# Tuning a nanobody against a Bacteroidales DUF3791 protein

Target, a DUF3791 domain-containing protein (possibly just one domain): MSEDGKMAMQANKSANVIKAICELYGVSLQEAVDAYYQSDTSELIEDGVADLQCRSDKYLATIIWEEHNEGKRIY

Starting nanobody: QVQLVESGGGLVQAGGSLRLSCAASGATSSLLRITWFRQAPGKEREFVAAVNLYSGSTTYLPSVKGRFTISRDNAKNTVYLQMSSLKPEDTAVYYCGGRDILAPPGTGLYSYWGQGTQVTVSS

Folding the sequences together gives this model.
Amino acid sequence: MSEDGKMAMQANKSANVIKAICELYGVSLQEAVDAYYQSDTSELIEDGVADLQCRSDKYLATIIWEEHNEGKRIY
Amino acid sequence: QVQLVESGGGLVQAGGSLRLSCAASGATSSLLRITWFRQAPGKEREFVAAVNLYSGSTTYLPSVKGRFTISRDNAKNTVYLQMSSLKPEDTAVYYCGGRDILAPPGTGLYSYWGQGTQVTVSS
């Protein structure tokens, strides 16, 4: 796959994960975008670490949303 | 499976310093993040500091920023928490938690926990 093809697939993946955050948690697009790009997980998806780009949009959205709320979580 | 073991706790006078260690063993290549938490009696477990093992980025609880430093030694699979200018309010059991790259959803991100090390700061 060409580098341009990889960039297009990554852009589609990030958009789909952000959409899943909106759908699962009922938040604004801007809040979902912020949660995605502030996450540790988005960096791993974009770099293909442990094939995370191959995991479902719903799984990744759930993990990213948990990261976004980590400071509010009681452990 | 990953095992985490904390060490380095103890009794210290206010203004003093301690270095805590979180030694990781087992399938340590699966770890994305090591985080220090602390829990004082009757209180909820509180985030203290984290290091992302992929990027090297660090995050700190605001009340400890400038006093505590998290670092890592990849050769020893160990993460350190250097604590300086200690206050009685820092008295707690300190735990390290480990997040896998493939964290199960709904688990709070941390799959592995140490047993804790006591830090007591006397005035």

The site was largely helical. It combined acidic target residues (D40, E43, D47, E66, E67, E70) with hydrophobic ones (L44, V49, L52, Y59, I63), and the nanobody met it with all three CDRs and some framework. Numbering is sequential along each chain, not an antibody scheme.

Nothing was measured in a lab: the structures were predicted, and each outcome was judged by the model's score for the interface. Each design was built on and compared with the best so far, called the baseline.

## 1. L102F

Binder L102, in CDR3, rested against target L52 and R55. With phenylalanine there, the design ranked lower. The model could not place it confidently, so it is only a guess that the ring was too bulky.

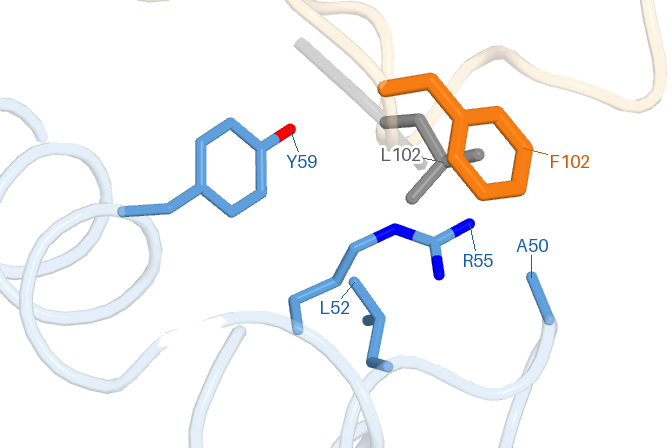
L102F near target A50, L52, R55 and Y59, with the old side chain gray, the new one orange and target residues blue. The close-ups each come from a single predicted structure, whose polar contacts are dashed; some don't hold up in repeat predictions, and the text doesn't count them.

## 2. I101L

Next door, binder I101 lay against target V49. Swapping it for leucine made predicted binding far weaker. No reliable pose emerged, but the two residues are isomers, which points to shape mattering here.

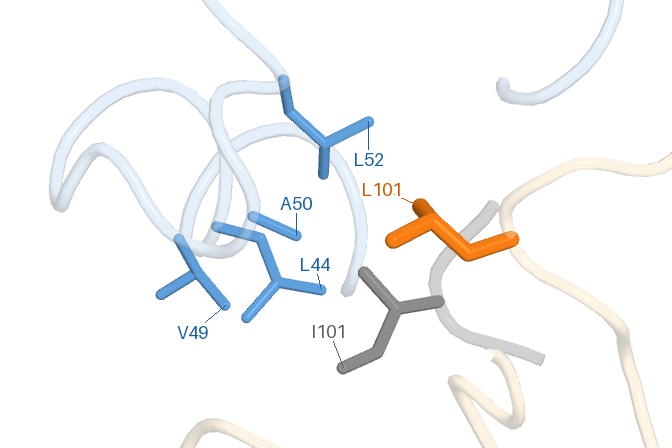
I101L beside target L44, V49, A50 and L52.

## 3. I101T

Threonine then replaced the same isoleucine at its contact with target V49. This design came out behind in the prediction, again with an uncertain pose. Threonine keeps the beta branch but is smaller and polar, so the position may need both branching and hydrophobic bulk.

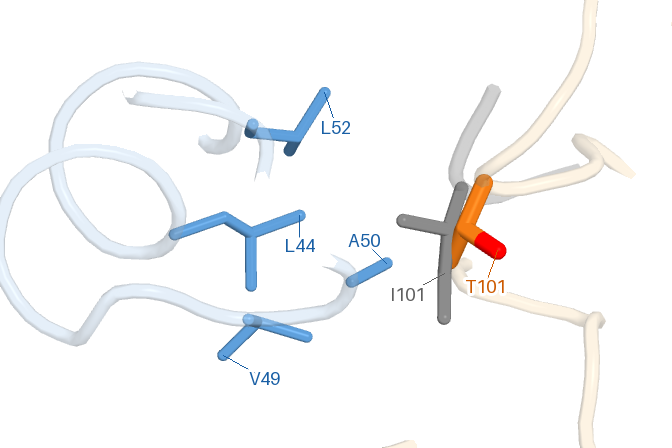
I101T laid onto the baseline pose, with target L44, V49, A50 and L52.

## 4. S55N

In CDR2, binder S55 only grazed target E43. The asparagine design ranked higher and became the baseline. N55 formed a hydrogen bond with E43, probably because its longer side chain brought a donor within reach of the carboxylate.

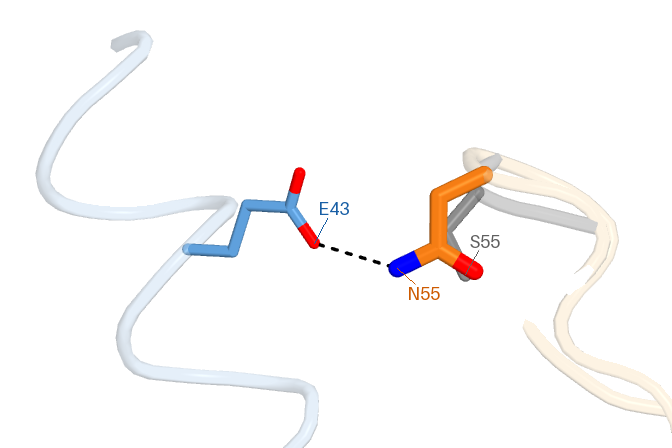
S55N next to target E43.

## 5. Y54W

Binder Y54, also in CDR2, sat against target E43, L44, D47 and V49 and hydrogen-bonded to D47. Tryptophan was inferior by the score. It kept only the L44 and V49 contacts, and binder F37, R45 and Y110 lost touch with target Y75. The missing bond to D47 plausibly contributed.

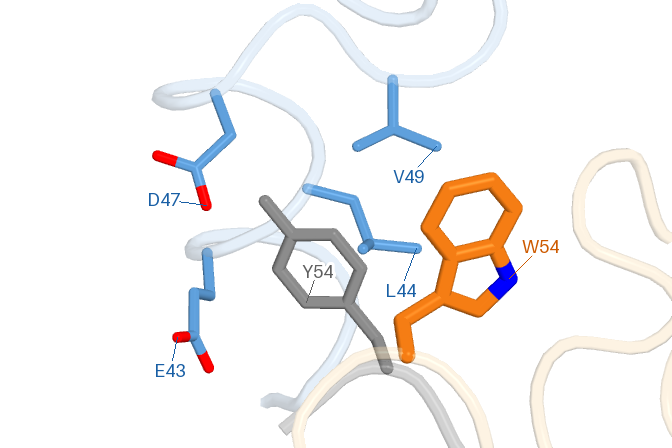
Y54W among target E43, L44, D47 and V49.

## 6. Y54D

Aspartate replaced the same tyrosine, which spanned target E43, L44, D47 and V49. The design ranked far lower and gave no trustworthy pose. Removing the ring while adding negative charge beside acidic residues is a likely explanation.

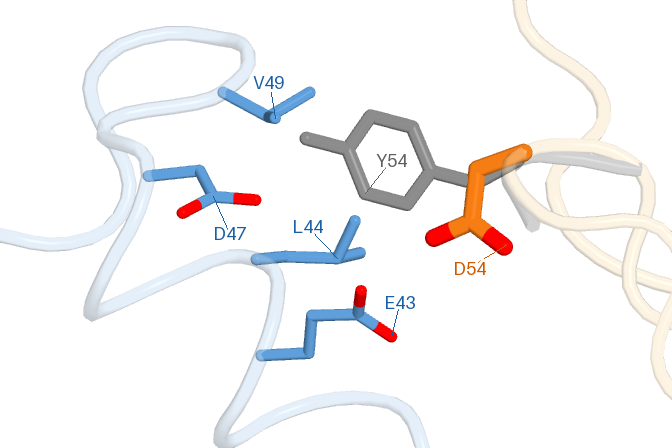
Y54D laid onto the baseline pose, with target E43, L44, D47 and V49.

## 7. L102Y

This mutation put tyrosine where binder L102 met target L52 and R55. Predicted binding was much weaker. Y102 touched target A50 instead, as did binder I101, while binder F47 and S57 gained contacts with target G71 and D40. Binder Y54 lost target E43, and binder F37 and R45 lost target Y75. Together with L102F, this suggests that an aromatic ring fits poorly here.

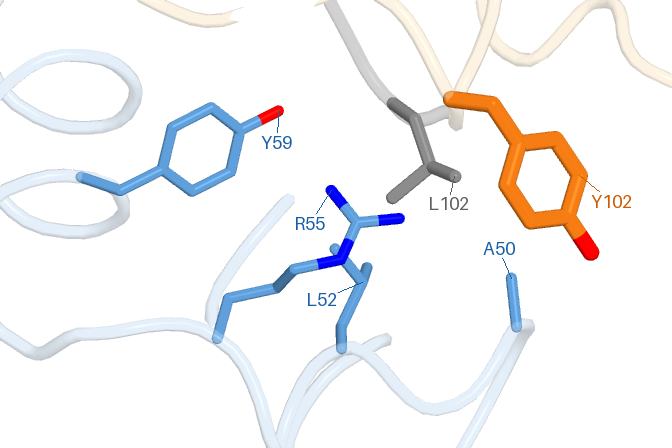
L102Y near target A50, L52, R55 and Y59.

## 8. Y54N

Binder Y54, with its ring packing and its bond to target D47, was changed to asparagine. The result fell far behind in the prediction, with no dependable pose. Asparagine is neutral, so charge alone cannot explain the losses at this position. Tyrosine's combination of ring and hydroxyl seems to matter.

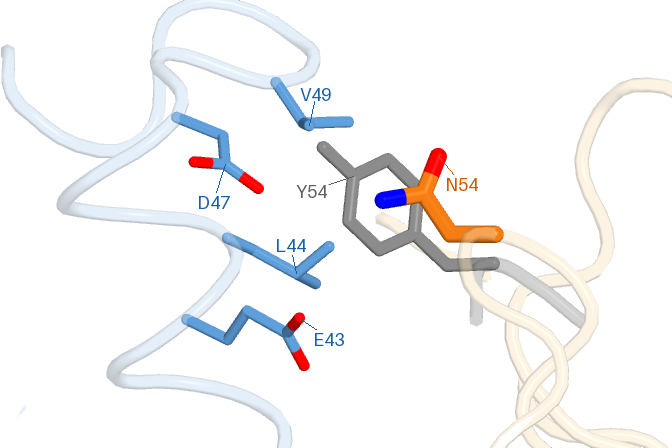
Y54N among target E43, L44, D47 and V49.

## 9. N55S and T107S

Binder N55 hydrogen-bonded to target E43, while T107 in CDR3 brushed target E66 and R73. With serine at both positions, the design ranked lower. S55 made only faint contact with E43, as did S107 with E66, and binder R45 lost target Y75. Design 4 makes the lost hydrogen bond the likelier cause.

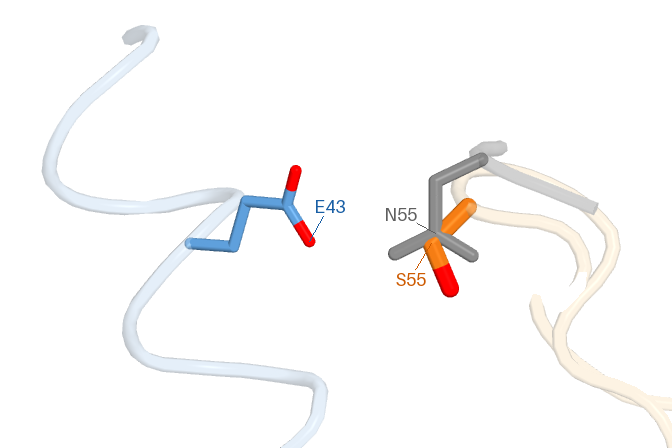
N55S next to target E43.

## 10. L32Y and L102I

Binder L32, in CDR1, leaned on target L44, and binder L102 on target L52 and R55. The double mutant was far inferior by the score. Its pose was too uncertain to interpret, and neither mutation can be blamed individually.

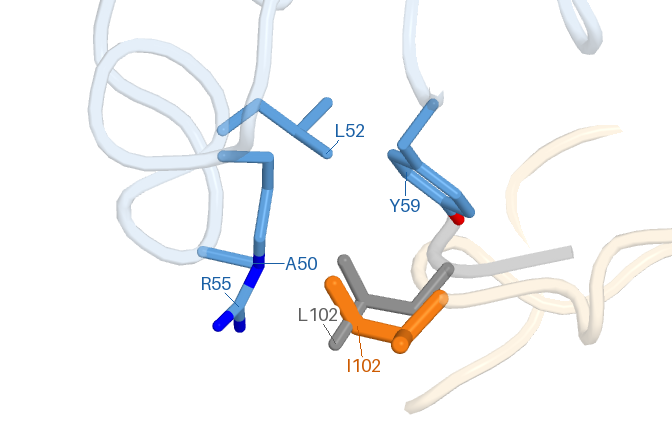
L102I near target A50, L52, R55 and Y59.

## 11. N52D

In CDR2, binder N52 pressed against target D40 and hydrogen-bonded to it. Aspartate left predicted binding far weaker. The model settled on no confident arrangement, but trading an amide donor for a carboxylate would be expected to repel D40.

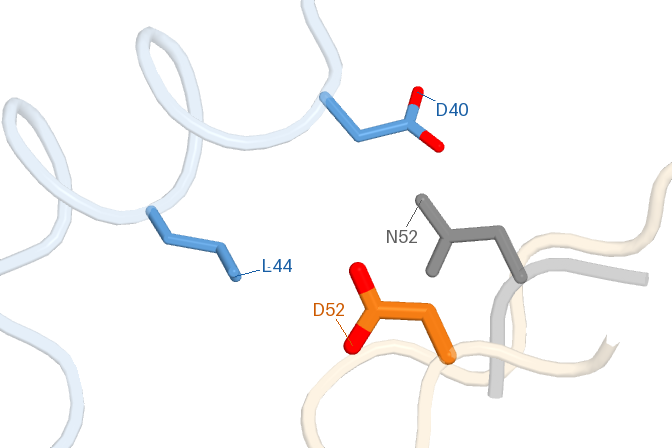
N52D beside target D40 and L44.

## 12. L102I and G106N

Binder L102 contacted target L52 and R55, and G106, further along CDR3, made a backbone hydrogen bond to target E66. This pair of mutations came out ahead in the prediction, and both joined S55N in the baseline.

I102 now lay against target A50 and R55. N106 kept the backbone bond, and binder T107 and G108 added their own to E66. The loop may have settled more snugly around that glutamate, though neither mutation was tested alone. Since L102I also appeared in design 10, suspicion there shifts toward L32Y.

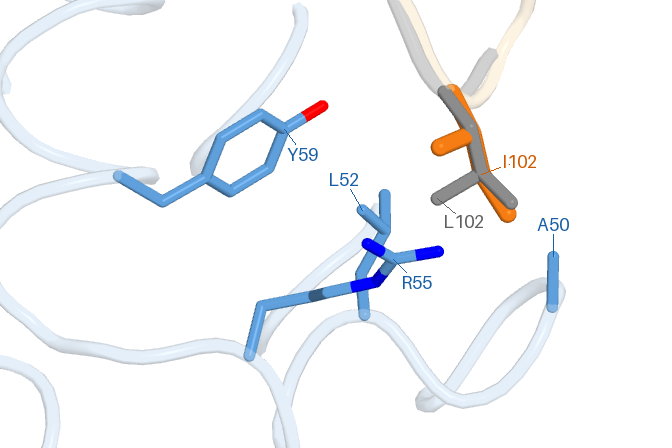
L102I with target A50, L52, R55 and Y59.

## 13. T107S

Binder T107 now bonded to target E66 through its backbone. Serine ranked about level, so the baseline kept threonine. The bond persisted, suggesting that threonine's methyl group contributed little.

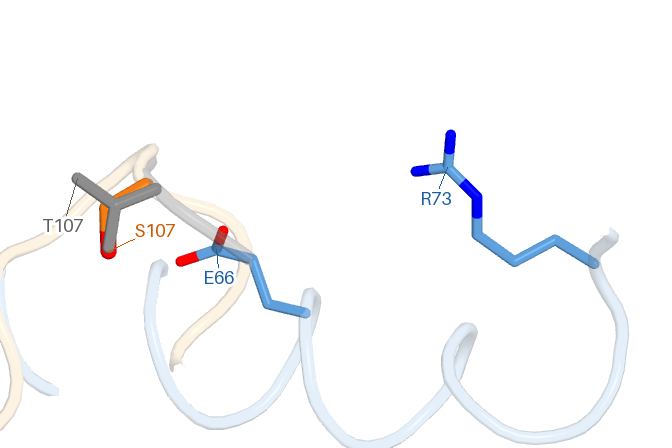
T107S near target E66 and R73.

## 14. Y110F

Binder Y110, in CDR3, touched target E70 and Y75 and hydrogen-bonded to E70. Predicted binding was weaker with phenylalanine. The ring kept both packing contacts but the bond disappeared, which points fairly directly to the value of the hydroxyl.

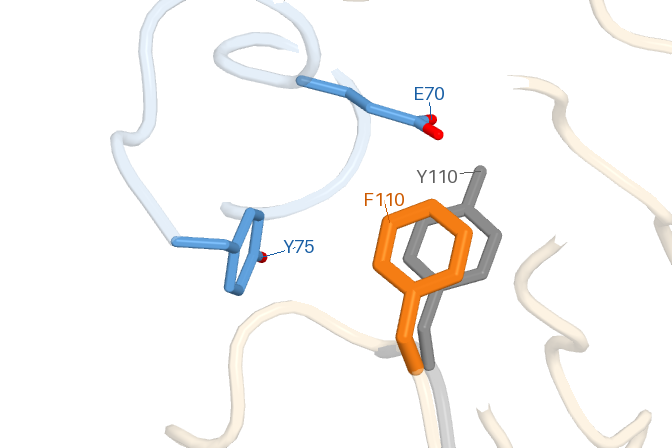
Y110F beside target E70 and Y75.

## 15. P105G and N106R

Binder P105 nestled against target Y59 and T62, and binder N106 made a backbone bond to target E66. Mutating both ranked far lower. Each new residue only skimmed the target, binder T107 and G108 lost their bonds to E66, and binder L109 lost target I63. Glycine's flexibility, arginine's bulk or both may have disturbed the loop.

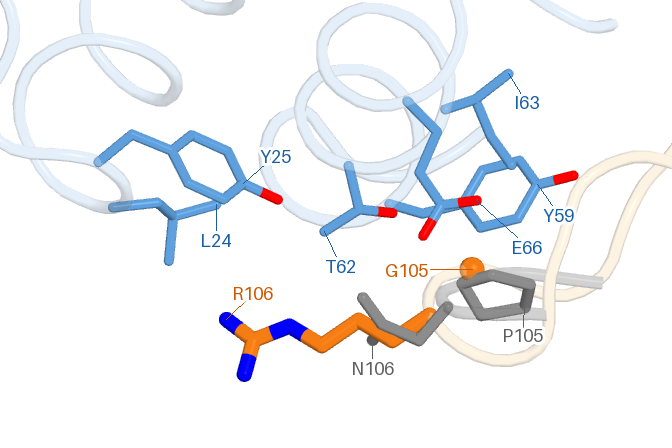
P105G and N106R with target residues including Y59, T62, I63 and E66.

## 16. R33H

In CDR1, binder R33 formed salt bridges with target D40 and E70. Histidine was superior by the score and was kept. H33 hydrogen-bonded to D40, binder F47 moved from target E70 to I74, and binder N52 lost its packing against D40 while keeping its hydrogen bond. These contacts do not readily explain why giving up the salt bridges helped.

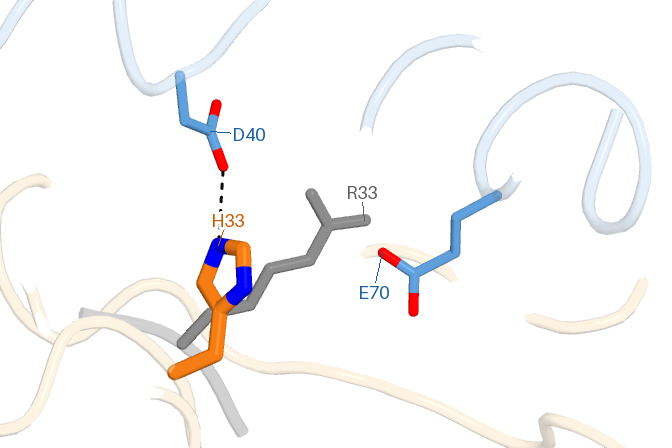
R33H near target D40 and E70.

## The final design and what the target wants

Design 16 was the best overall, carrying R33H, S55N, L102I and G106N. It ranked far higher than the start, with a moderately confident predicted interface.

Final sequence: QVQLVESGGGLVQAGGSLRLSCAASGATSSLLHITWFRQAPGKEREFVAAVNLYNGSTTYLPSVKGRFTISRDNAKNTVYLQMSSLKPEDTAVYYCGGRDIIAPPNTGLYSYWGQGTQVTVSS

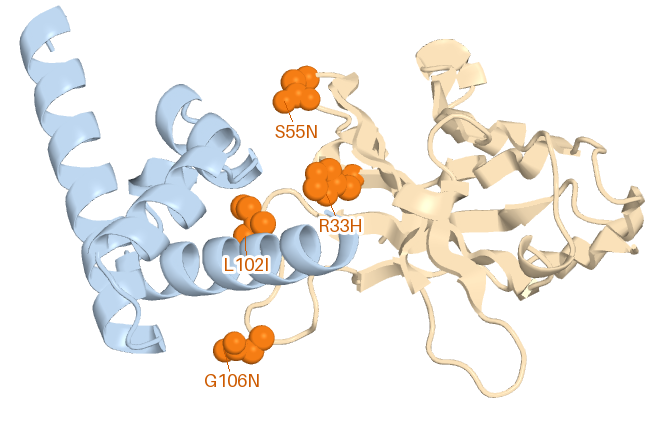
The final complex, with the target pale blue, the binder pale orange and side chains that differ from the start as orange spheres.

The predictions favor hydrogen-bond donors facing the target's acidic residues: binder H33 and N52 toward D40, N55 toward E43, Y54 toward D47, and Y110 toward E70. Tyrosine outranked every replacement tried at binder positions 54 and 110.

In CDR3, they favor isoleucine at 101 and a branched aliphatic residue at 102, against the target stretch from V49 to R55. They also favor a loop that sets binder P105 against target Y59 and T62 and offers the backbone of residues 106 to 108 to target E66, with threonine or serine at 107. Binder L32, R99 and L109 contacted target L44, E67 and I63 respectively, but were never varied alone.

The predictions argue against aspartate at binder 52 or 54, small polar residues at 54 or 101, aromatic rings at 102, and changes that pull the loop away from E66. Even on this acidic surface, positive charge was no guarantee of stronger predicted binding.